# Fitting a nanobody to an HPt domain

The target is an HPt domain-containing protein from Planctomycetota, possibly one domain of a longer chain: MTGTPTKSEPLCSLLGEDPELRDIVELFVEEMAERISSLLDGLNGSDWEGLRRRAHQLKGAAGSYGFPPITDSASRLEEAIRKSHPEGEIRRLVEELVDLCGRAQAAP

The starting binder is a nanobody: EVQLVESGGGLVQAGGSLRLSCAASGSISGMLLMGWYRQAPGKQRVVVASILRDGDAAYSNSVKGRFTISRDNAKNTVYLQMNSLKPEDTAVYYCWLLKDPSSLYWGQGTQVTVSS

This is the structural model for those sequences.
Amino acid sequence: MTGTPTKSEPLCSLLGEDPELRDIVELFVEEMAERISSLLDGLNGSDWEGLRRRAHQLKGAAGSYGFPPITDSASRLEEAIRKSHPEGEIRRLVEELVDLCGRAQAAP
Amino acid sequence: EVQLVESGGGLVQAGGSLRLSCAASGSISGMLLMGWYRQAPGKQRVVVASILRDGDAAYSNSVKGRFTISRDNAKNTVYLQMNSLKPEDTAVYYCWLLKDPSSLYWGQGTQVTVSS
Repeated sequence: MTGTPTKSEPLCSLLGEDPELRDIVELFVEEMAERISSLLDGLNGSDWEGLRRRAHQLKGAAGSYGFPPITDSASRLEEAIRKSHPEGEIRRLVEELVDLCGRAQAAP
Repeated sequence: EVQLVESGGGLVQAGGSLRLSCAASGSISGMLLMGWYRQAPGKQRVVVASILRDGDAAYSNSVKGRFTISRDNAKNTVYLQMNSLKPEDTAVYYCWLLKDPSSLYWGQGTQVTVSS
């Protein structure tokens, strides 16, 4: 079986094991549905600069709230847009990022 | 070592506004996040808002649209503008700063009382 990742596994924050930090991380996680919707709206509307800005913001935020896989995925999306990669590649990267964001949670 | 000094609390009538300030000093290079908690009498502490160095902010649902968090990086100060205040916003408001994943600092709190 080639490396298809398990889509149902939660992605937990590096900060979430500390109860004092968990509430802070949860604030970010609760906004994730809005960030996902914003990414999809940008993709569907072919708003490449808006999509790049949203990816850039998410890259910084995810890093600070302890989600390195989201940071990495957002970084690749931002770079692909900046370098004018094919739309098919950009769509694939958005779908990857949206999947990771949808699995985010503060703690196991 | 980080010190946080809060100000701006007080008594205000419902519908009014207050602006809280929190100045950070000490070894604060590399901070991840700043923000506010509040704790009402007899209730558990809840997160109100958080803000990154670049200004990206997140809010609890109970304050969205009414409260705005902001920061002045040159002064290492975070602000909470509280508009359309309600009696249920009555609480002690605590500033917090997360310097790195293992270093969370707290202020002493400032009382906000909203009368009907």

Residues are numbered sequentially along each chain, without an antibody numbering scheme. All structures and binding effects here are computed rather than measured, and may be mistaken.

The site is mostly helical. The target offers hydrophobic side chains at Leu15, Leu21, Ile24, Leu27 and Phe28, charged ones such as Glu20, Glu31 and Arg35, and a stretch where the small Gly60, Ala61 and Ser64 lead up to Tyr65.

The nanobody begins with all three binding loops engaged. CDR1 meets the target's Tyr65, CDR2 spans from that area to Leu27, Glu31 and Arg35, and CDR3 covers the region from Leu15 to Ile24. Each round makes one or two swaps in the working design, the best binder predicted so far.

## Across the three loops

What happens when alanine 58 goes to valine in CDR2, and serine 102 to aspartate in CDR3? The modelled interface improves. The binder's Ala58 touches only Leu27 of the target, whereas Val58 also reaches Phe28 and Glu31, plausibly filling spare room with its branched side chain. Binder position 102 has no stable partner before or after, and the binder's Tyr37 loses its packing against target Ile24. Valine is the likelier contributor, but the swaps are not tested separately. Both enter the working design.

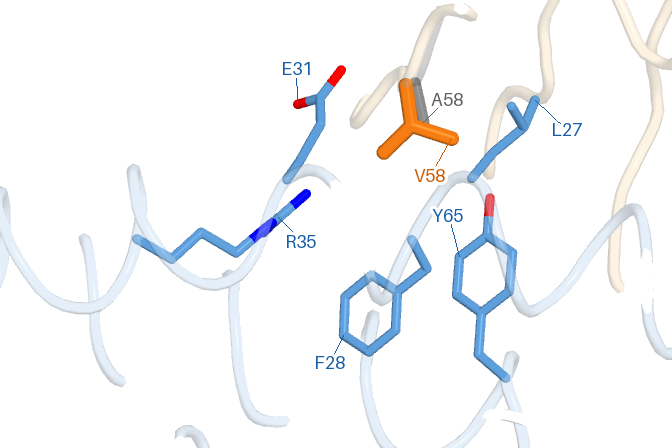
Alanine 58 to valine near target Leu27, Phe28 and Glu31, with the old side chain in gray, the new one in orange and target residues in blue. Dashes in these pictures mark polar contacts in a single prediction; the description keeps to bonds found in a majority of the models.

How does the binder respond to leucine 33 to phenylalanine in CDR1, together with valine 58 to tyrosine? Predicted affinity is much lower. The nanobody docks differently: its residue 33 leaves target Tyr65 for Gly63 and Thr71, while residue 58 leaves target Leu27, Phe28 and Glu31 for Gly60, Ala61 and Ser64. This suggests that the earlier arrangement cannot house both rings.

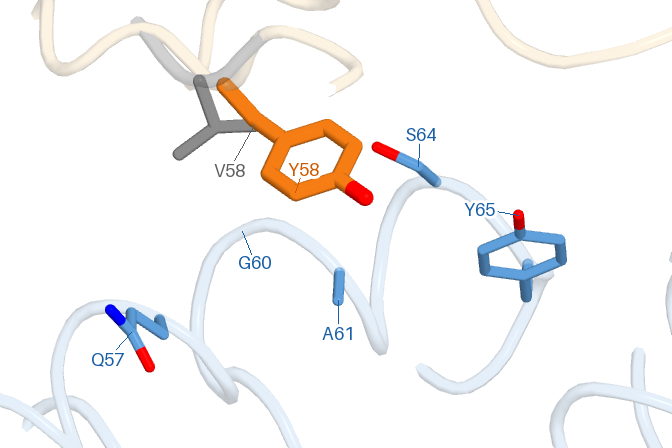
Valine 58 to tyrosine near target Gly60, Ala61 and Ser64, with the old binder laid onto the new pose.

What about alanine 57 to tyrosine in CDR2, with proline 101 to phenylalanine in CDR3? The pair is expected to hurt badly. Binder Tyr57 only grazes target Glu31 and Arg35, just as alanine does. Binder Phe101 keeps target Leu15 and adds Ser64, and there is some new packing elsewhere, though the binder's Lys64 stops resting against target Glu31. These contacts do not explain so large a decline; losing proline's restraint on the loop is one possibility.

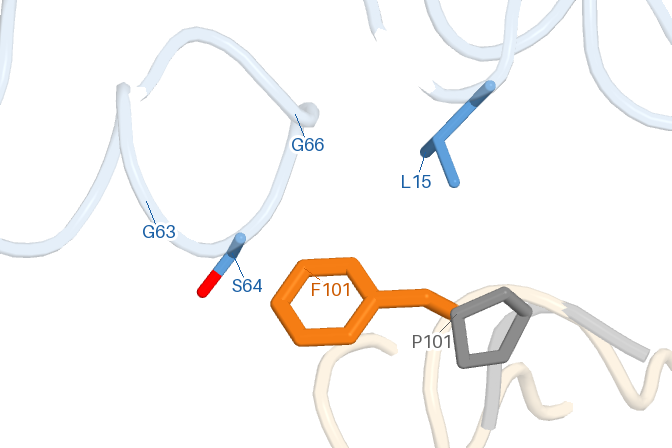
Proline 101 to phenylalanine, beside target Leu15 and Ser64.

What does leucine 52 to phenylalanine do in CDR2? The modelled interface deteriorates. The binder's Leu52 lies against target Ala61, Ser64 and Tyr65, and the ring trades Tyr65 for Gly60. Such small residues leave a fairly flat helix surface, which may offer a large hydrophobic ring little shelter.

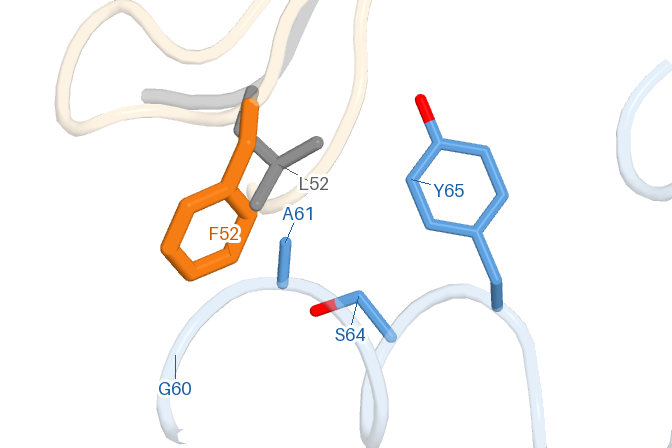
Leucine 52 to phenylalanine, against target Gly60, Ala61, Ser64 and Tyr65.

And leucine 33 to tyrosine, on its own? This variant is expected to be a much weaker binder. In the working design, Leu33 rests on the target's Tyr65. With tyrosine, the nanobody cannot be placed reliably, so there are no new contacts to interpret. A rigid ring tipped with a hydroxyl may fit poorly where leucine sits.

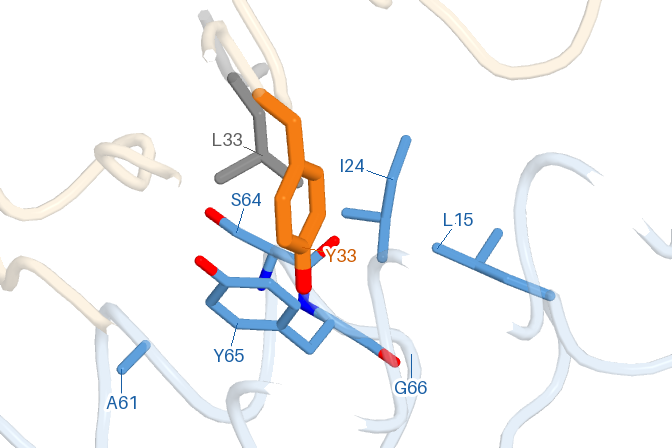
Leucine 33 to tyrosine near target Ser64 and Tyr65, with the variant laid onto the earlier design's pose.

## CDR2 and the surface around target Glu31 and Arg35

Does tyrosine 59 to phenylalanine make a difference? Predicted affinity is about the same. Binder residue 59 hydrogen-bonds to target Glu31 through its backbone, so the bond survives removal of the side-chain hydroxyl. That probably accounts for the tolerance. The working design keeps Tyr59.

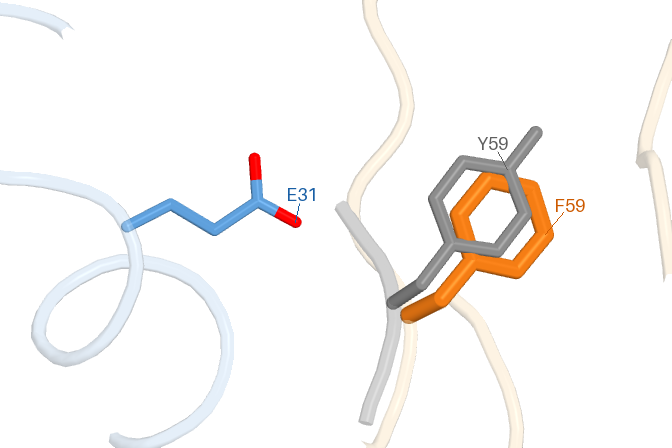
Tyrosine 59 to phenylalanine, next to target Glu31.

What follows from aspartate 56 to glutamate? It is predicted to destabilize the complex greatly. Either acid forms a salt bridge with the target's Arg35, but with glutamate, packing disappears between binder Leu52 and target Tyr65, and between binder Lys64 and target Glu31. Glutamate is one carbon longer, so keeping the bridge may force the loop into a less comfortable position.

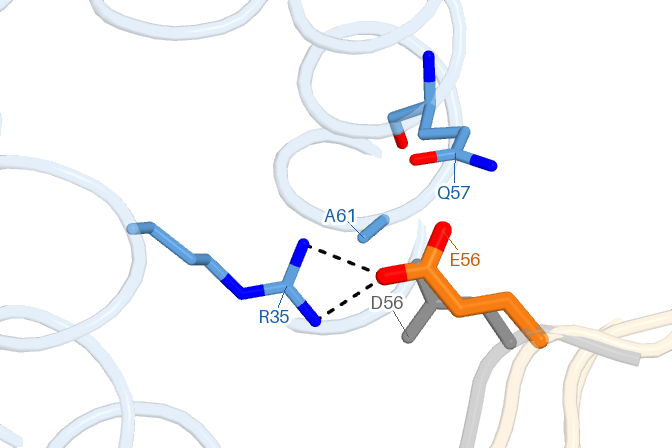
Aspartate 56 to glutamate, with target Arg35, Gln57 and Ala61.

How does valine 58 to tyrosine fare in a round of its own? The modelled interface deteriorates sharply. Binder Tyr58 retains target Leu27, Phe28 and Glu31, reaches Tyr65 and even hydrogen-bonds to Arg35. The added contacts do not account for the result. Perhaps the ring crowds a space that valine already fills: touching more of the target need not mean fitting it better.

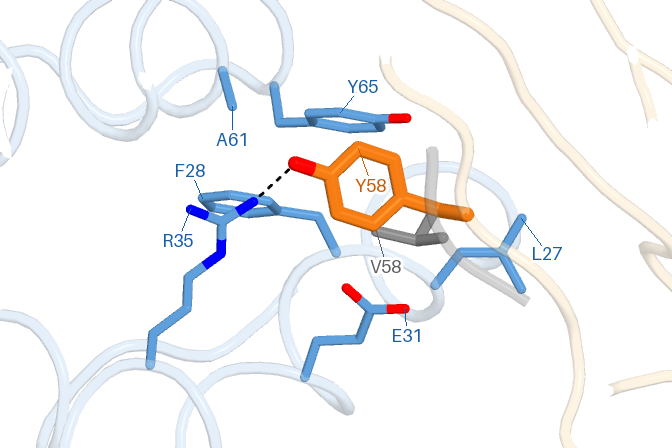
Valine 58 to tyrosine, among target Leu27, Phe28, Glu31, Arg35 and Tyr65.

What if the swap is valine 58 to lysine? Predicted affinity is far lower. The lysine forms a salt bridge with target Glu31 and touches Tyr65, but also brings its positive charge close to Arg35. Meanwhile Glu31 loses its hydrogen bond to the backbone of binder Tyr59 and its packing with binder Lys64. Repulsion and disturbed neighbors probably outweigh the new charge pair.

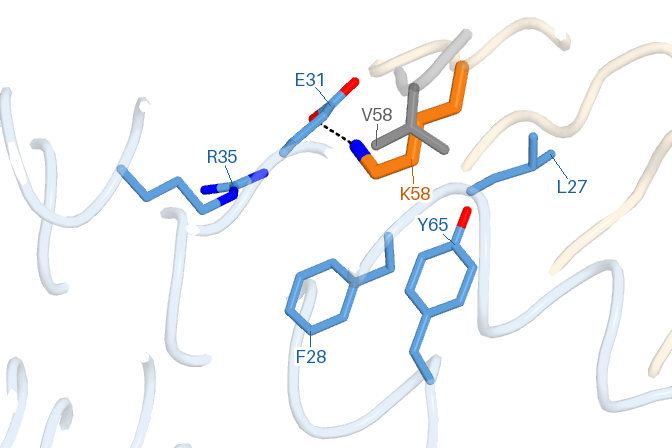
Valine 58 to lysine, near target Glu31, Arg35 and Tyr65.

What comes of serine 50 to threonine? The predicted stability of the complex is essentially unchanged. Both side chains carry a hydroxyl, and both hydrogen-bond to the target's Tyr65, so the extra methyl group seems to be accommodated. Binder Tyr37 regains its packing with target Ile24, while binder Lys64 gives up its packing with target Glu31. Ser50 stays in the working design.

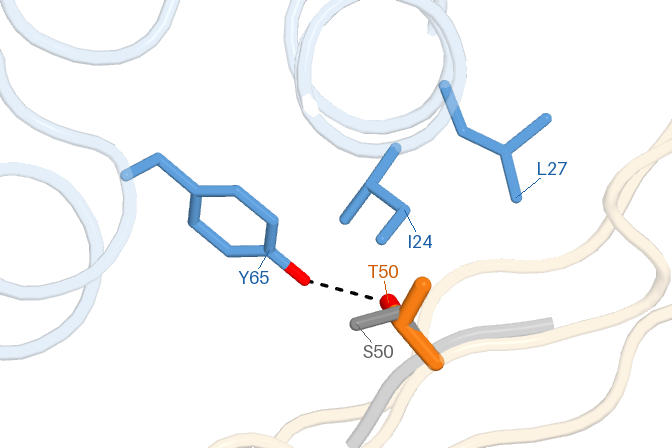
Serine 50 to threonine, with target Ile24, Leu27 and Tyr65.

Where does aspartate 56 to threonine lead? It is expected to hurt a great deal. Neutral threonine merely brushes the target's Arg35, so the salt bridge is gone, and the binder's Leu52 and Lys64 lose the same packing as they do with glutamate. Taken together, the two rounds suggest that position 56 needs both aspartate's charge and its short reach.

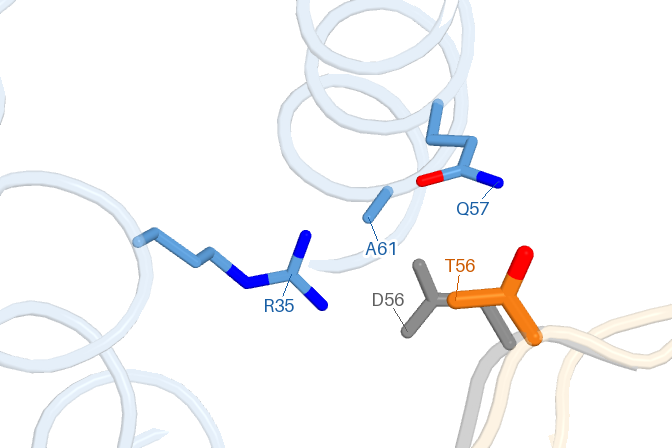
Aspartate 56 to threonine, beside target Arg35 and Ala61.

What is the effect of alanine 57 to threonine combined with valine 58 to leucine? The result is expected to be a far weaker binder. Binder residue 57 loses its faint contact with target Glu31 and Arg35. Leucine keeps valine's partners and adds target Tyr65, but, as with lysine, target Glu31 loses the backbone bond from binder Tyr59 and the packing from binder Lys64. Excess bulk at 58 is a reasonable suspect, although threonine may share the blame.

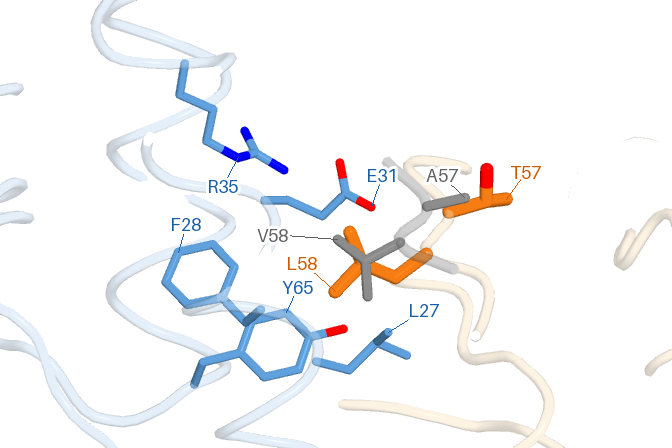
Valine 58 to leucine and alanine 57 to threonine, near target Leu27, Phe28, Glu31 and Arg35.

## The leucines of CDR3 and CDR1

Does leucine 98 to tyrosine change the picture? The modelled interface is about as good as before. Either side chain lies against the target's Leu21, although with tyrosine the binder's Pro101 slips away from target Leu15. The ring can apparently supply a similar nonpolar surface here. The working design retains Leu98.

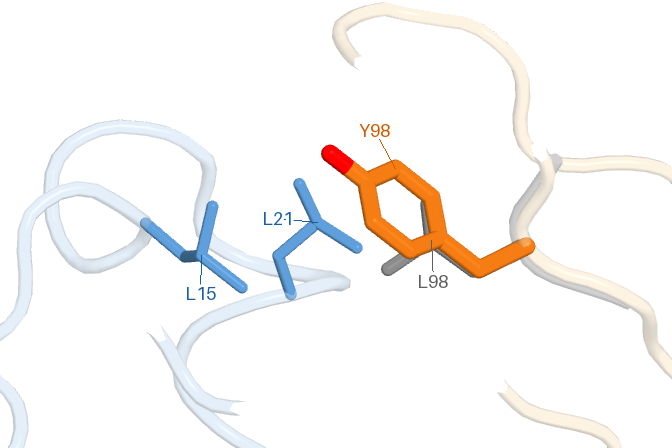
Leucine 98 to tyrosine, with target Leu15 and Leu21.

How do leucine 33 to methionine and leucine 104 to glycine work together? They are predicted to destabilize the complex severely. Binder Met33 touches target Ile24 as well as Tyr65, while glycine gives up the hold that binder Leu104 has on target Glu20 and Leu21. The nanobody shifts, breaking the hydrogen bond from its Ser50 to target Tyr65 and separating its Val47 and Val58 from target Ile24 and Phe28, respectively. Either swap could set off this movement.

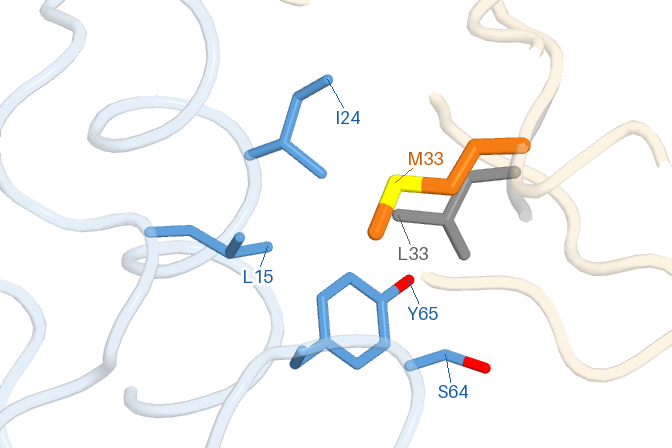
Leucine 33 to methionine, near target Ile24 and Tyr65.

What about leucine 33 to glutamate with leucine 104 to alanine? Predicted affinity is much lower. No trustworthy docking emerges, so the explanation rests on the old contacts. Glutamate would put a charge where leucine covers target Tyr65, and alanine would offer much less surface to target Glu20 and Leu21. Both could be costly, and this round cannot tell them apart.

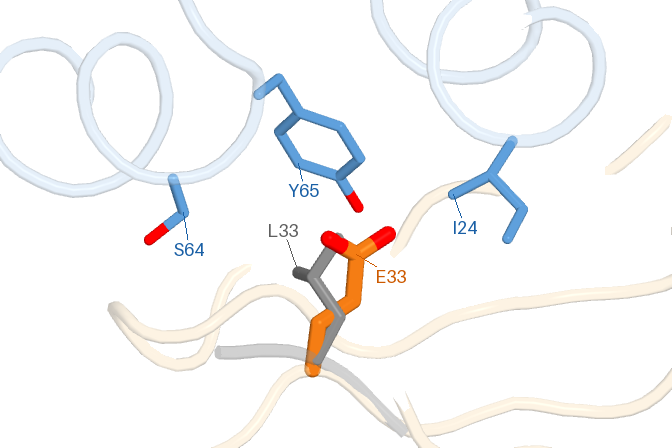
Leucine 33 to glutamate near target Ile24, Ser64 and Tyr65, with the variant laid onto the earlier design's pose.

## Around target Ser64 and Tyr65, and across to Leu21

What does valine 58 to proline bring? It is expected to hurt, though less than the other replacements for this valine. Proline keeps contact with target Leu27, Phe28 and Glu31 and adds Tyr65, so lost packing is no explanation. It is close to valine in size, but its ring restricts the backbone and removes an amide hydrogen, which may strain this part of CDR2.

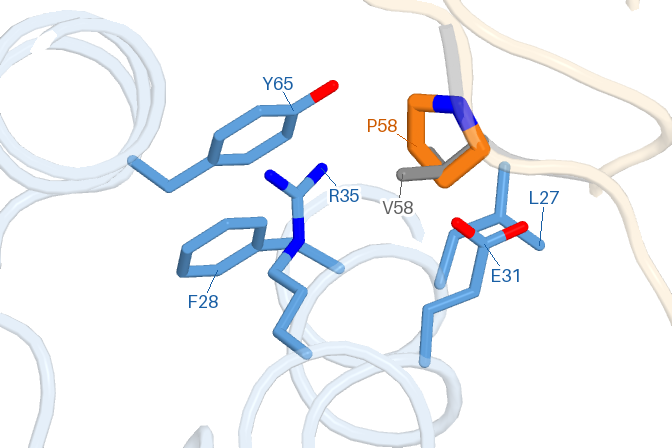
Valine 58 to proline, among target Leu27, Phe28, Glu31 and Tyr65.

How does leucine 52 to aspartate turn out? Predicted affinity is higher. Leucine's packing against target Ala61, Ser64 and Tyr65 gives way to only glancing contact with Gly60, Ala61 and Ser64. Neighbors take up some of that surface: binder Leu33 now meets target Ser64, and binder Asp56 meets target Ala61, although binder Lys64 loses packing with target Glu31. A smaller, polar residue may let the loops settle against the flat helix, which would also fit the decline with phenylalanine. Asp52 joins the working design.

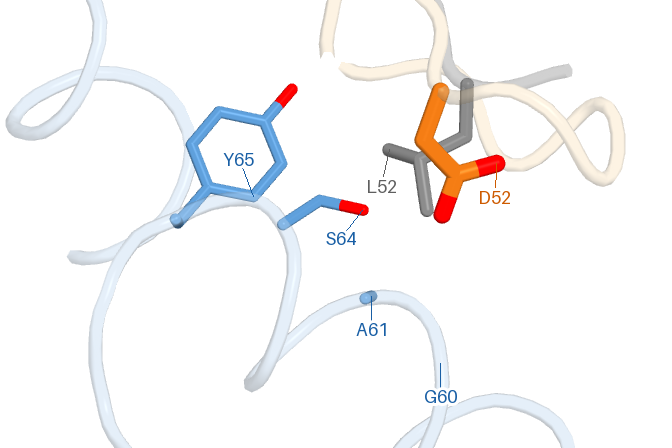
Leucine 52 to aspartate, facing target Gly60, Ala61, Ser64 and Tyr65.

What happens with leucine 32 to glutamine in CDR1 and leucine 98 to glycine in CDR3? The variant is expected to be a much weaker binder. The two leucines rest on target Ser64 and Leu21, respectively, and without them the nanobody's position is uncertain. Since tyrosine is tolerated at 98, having no side chain there may be the problem, but the glutamine cannot be ruled out.

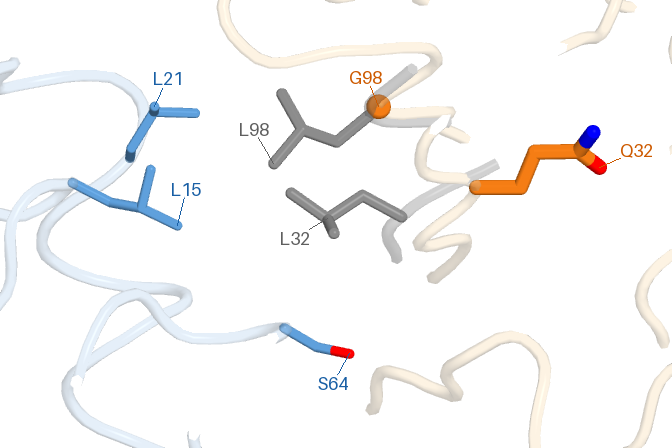
Leucine 32 to glutamine and leucine 98 to glycine near target Leu15, Leu21 and Ser64, with the variant laid onto the earlier design's pose.

And serine 50 to leucine together with aspartate 52 to glutamate? The modelled interface deteriorates greatly. Binder Leu50 lies against target Ile24 and Tyr65 but cannot make serine's hydrogen bond to Tyr65, a role that binder Glu52 takes over. The framework gains contacts with target Asp23 and Ile24. However, binder Asp56 loses both its salt bridge to target Arg35 and its contact with Ala61, and binder Val58 leaves target Phe28. The two larger side chains seem to make their contacts at the expense of the rest of CDR2.

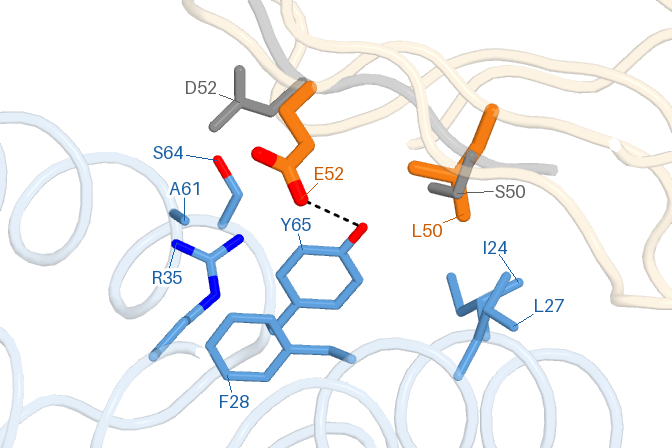
Serine 50 to leucine and aspartate 52 to glutamate, with target Ile24, Phe28, Arg35 and Tyr65.

## The interface as a whole

The best design carries alanine 58 to valine, serine 102 to aspartate and leucine 52 to aspartate. It is expected to be a much stronger binder than the starting nanobody, and its interface is modelled with confidence.

Its sequence is: EVQLVESGGGLVQAGGSLRLSCAASGSISGMLLMGWYRQAPGKQRVVVASIDRDGDAVYSNSVKGRFTISRDNAKNTVYLQMNSLKPEDTAVYYCWLLKDPDSLYWGQGTQVTVSS

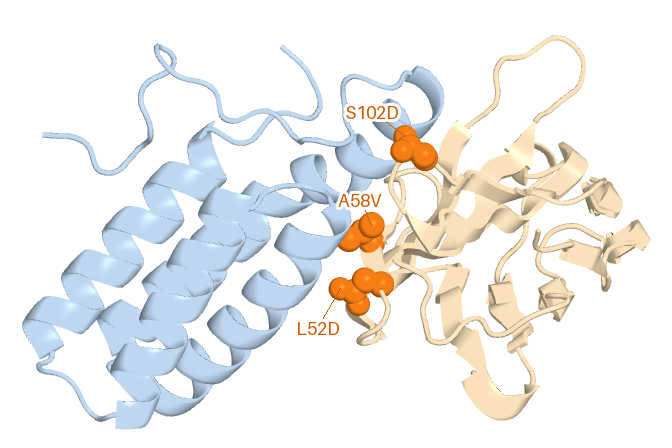
The whole final complex, with the target in pale blue, the binder in pale orange and the side chains that differ from the start as orange spheres.

What, then, does this target want? In the binder's CDR2, the predictions favor compact side chains. Valine at 58 suits the patch formed by target Leu27, Phe28 and Glu31, and aspartate at 56 pairs with target Arg35. At 52, a small polar residue such as aspartate is preferred over a bulky hydrophobic one. Serine or threonine at 50 supplies a hydroxyl for target Tyr65, while position 59 works through its backbone and accepts either tyrosine or phenylalanine.

Around this center, the predictions favor keeping nonpolar surface. The binder's Leu32 and Leu33 cover target Ser64 and Tyr65. Its Trp96, Leu98, Pro101 and Leu104 lie along the target from Leu15 to Ile24, with tyrosine an acceptable alternative at 98. The framework adds Val47 against target Asp23, Ile24 and Leu27, and a salt bridge from Lys64 to target Glu31. The case for binder positions 32, 101 and 104 rests on paired swaps, and that for 47, 64 and 96 on modelled contacts alone.

In the binder, the predictions argue against long side chains or proline at 58, rings at 33 or 52, a longer or uncharged residue at 56 and, more tentatively, cutting the CDR3 leucines down to glycine or alanine. They favor side chains that fit the available space and preserve their neighbors' polar bonds over those that simply reach more of the target.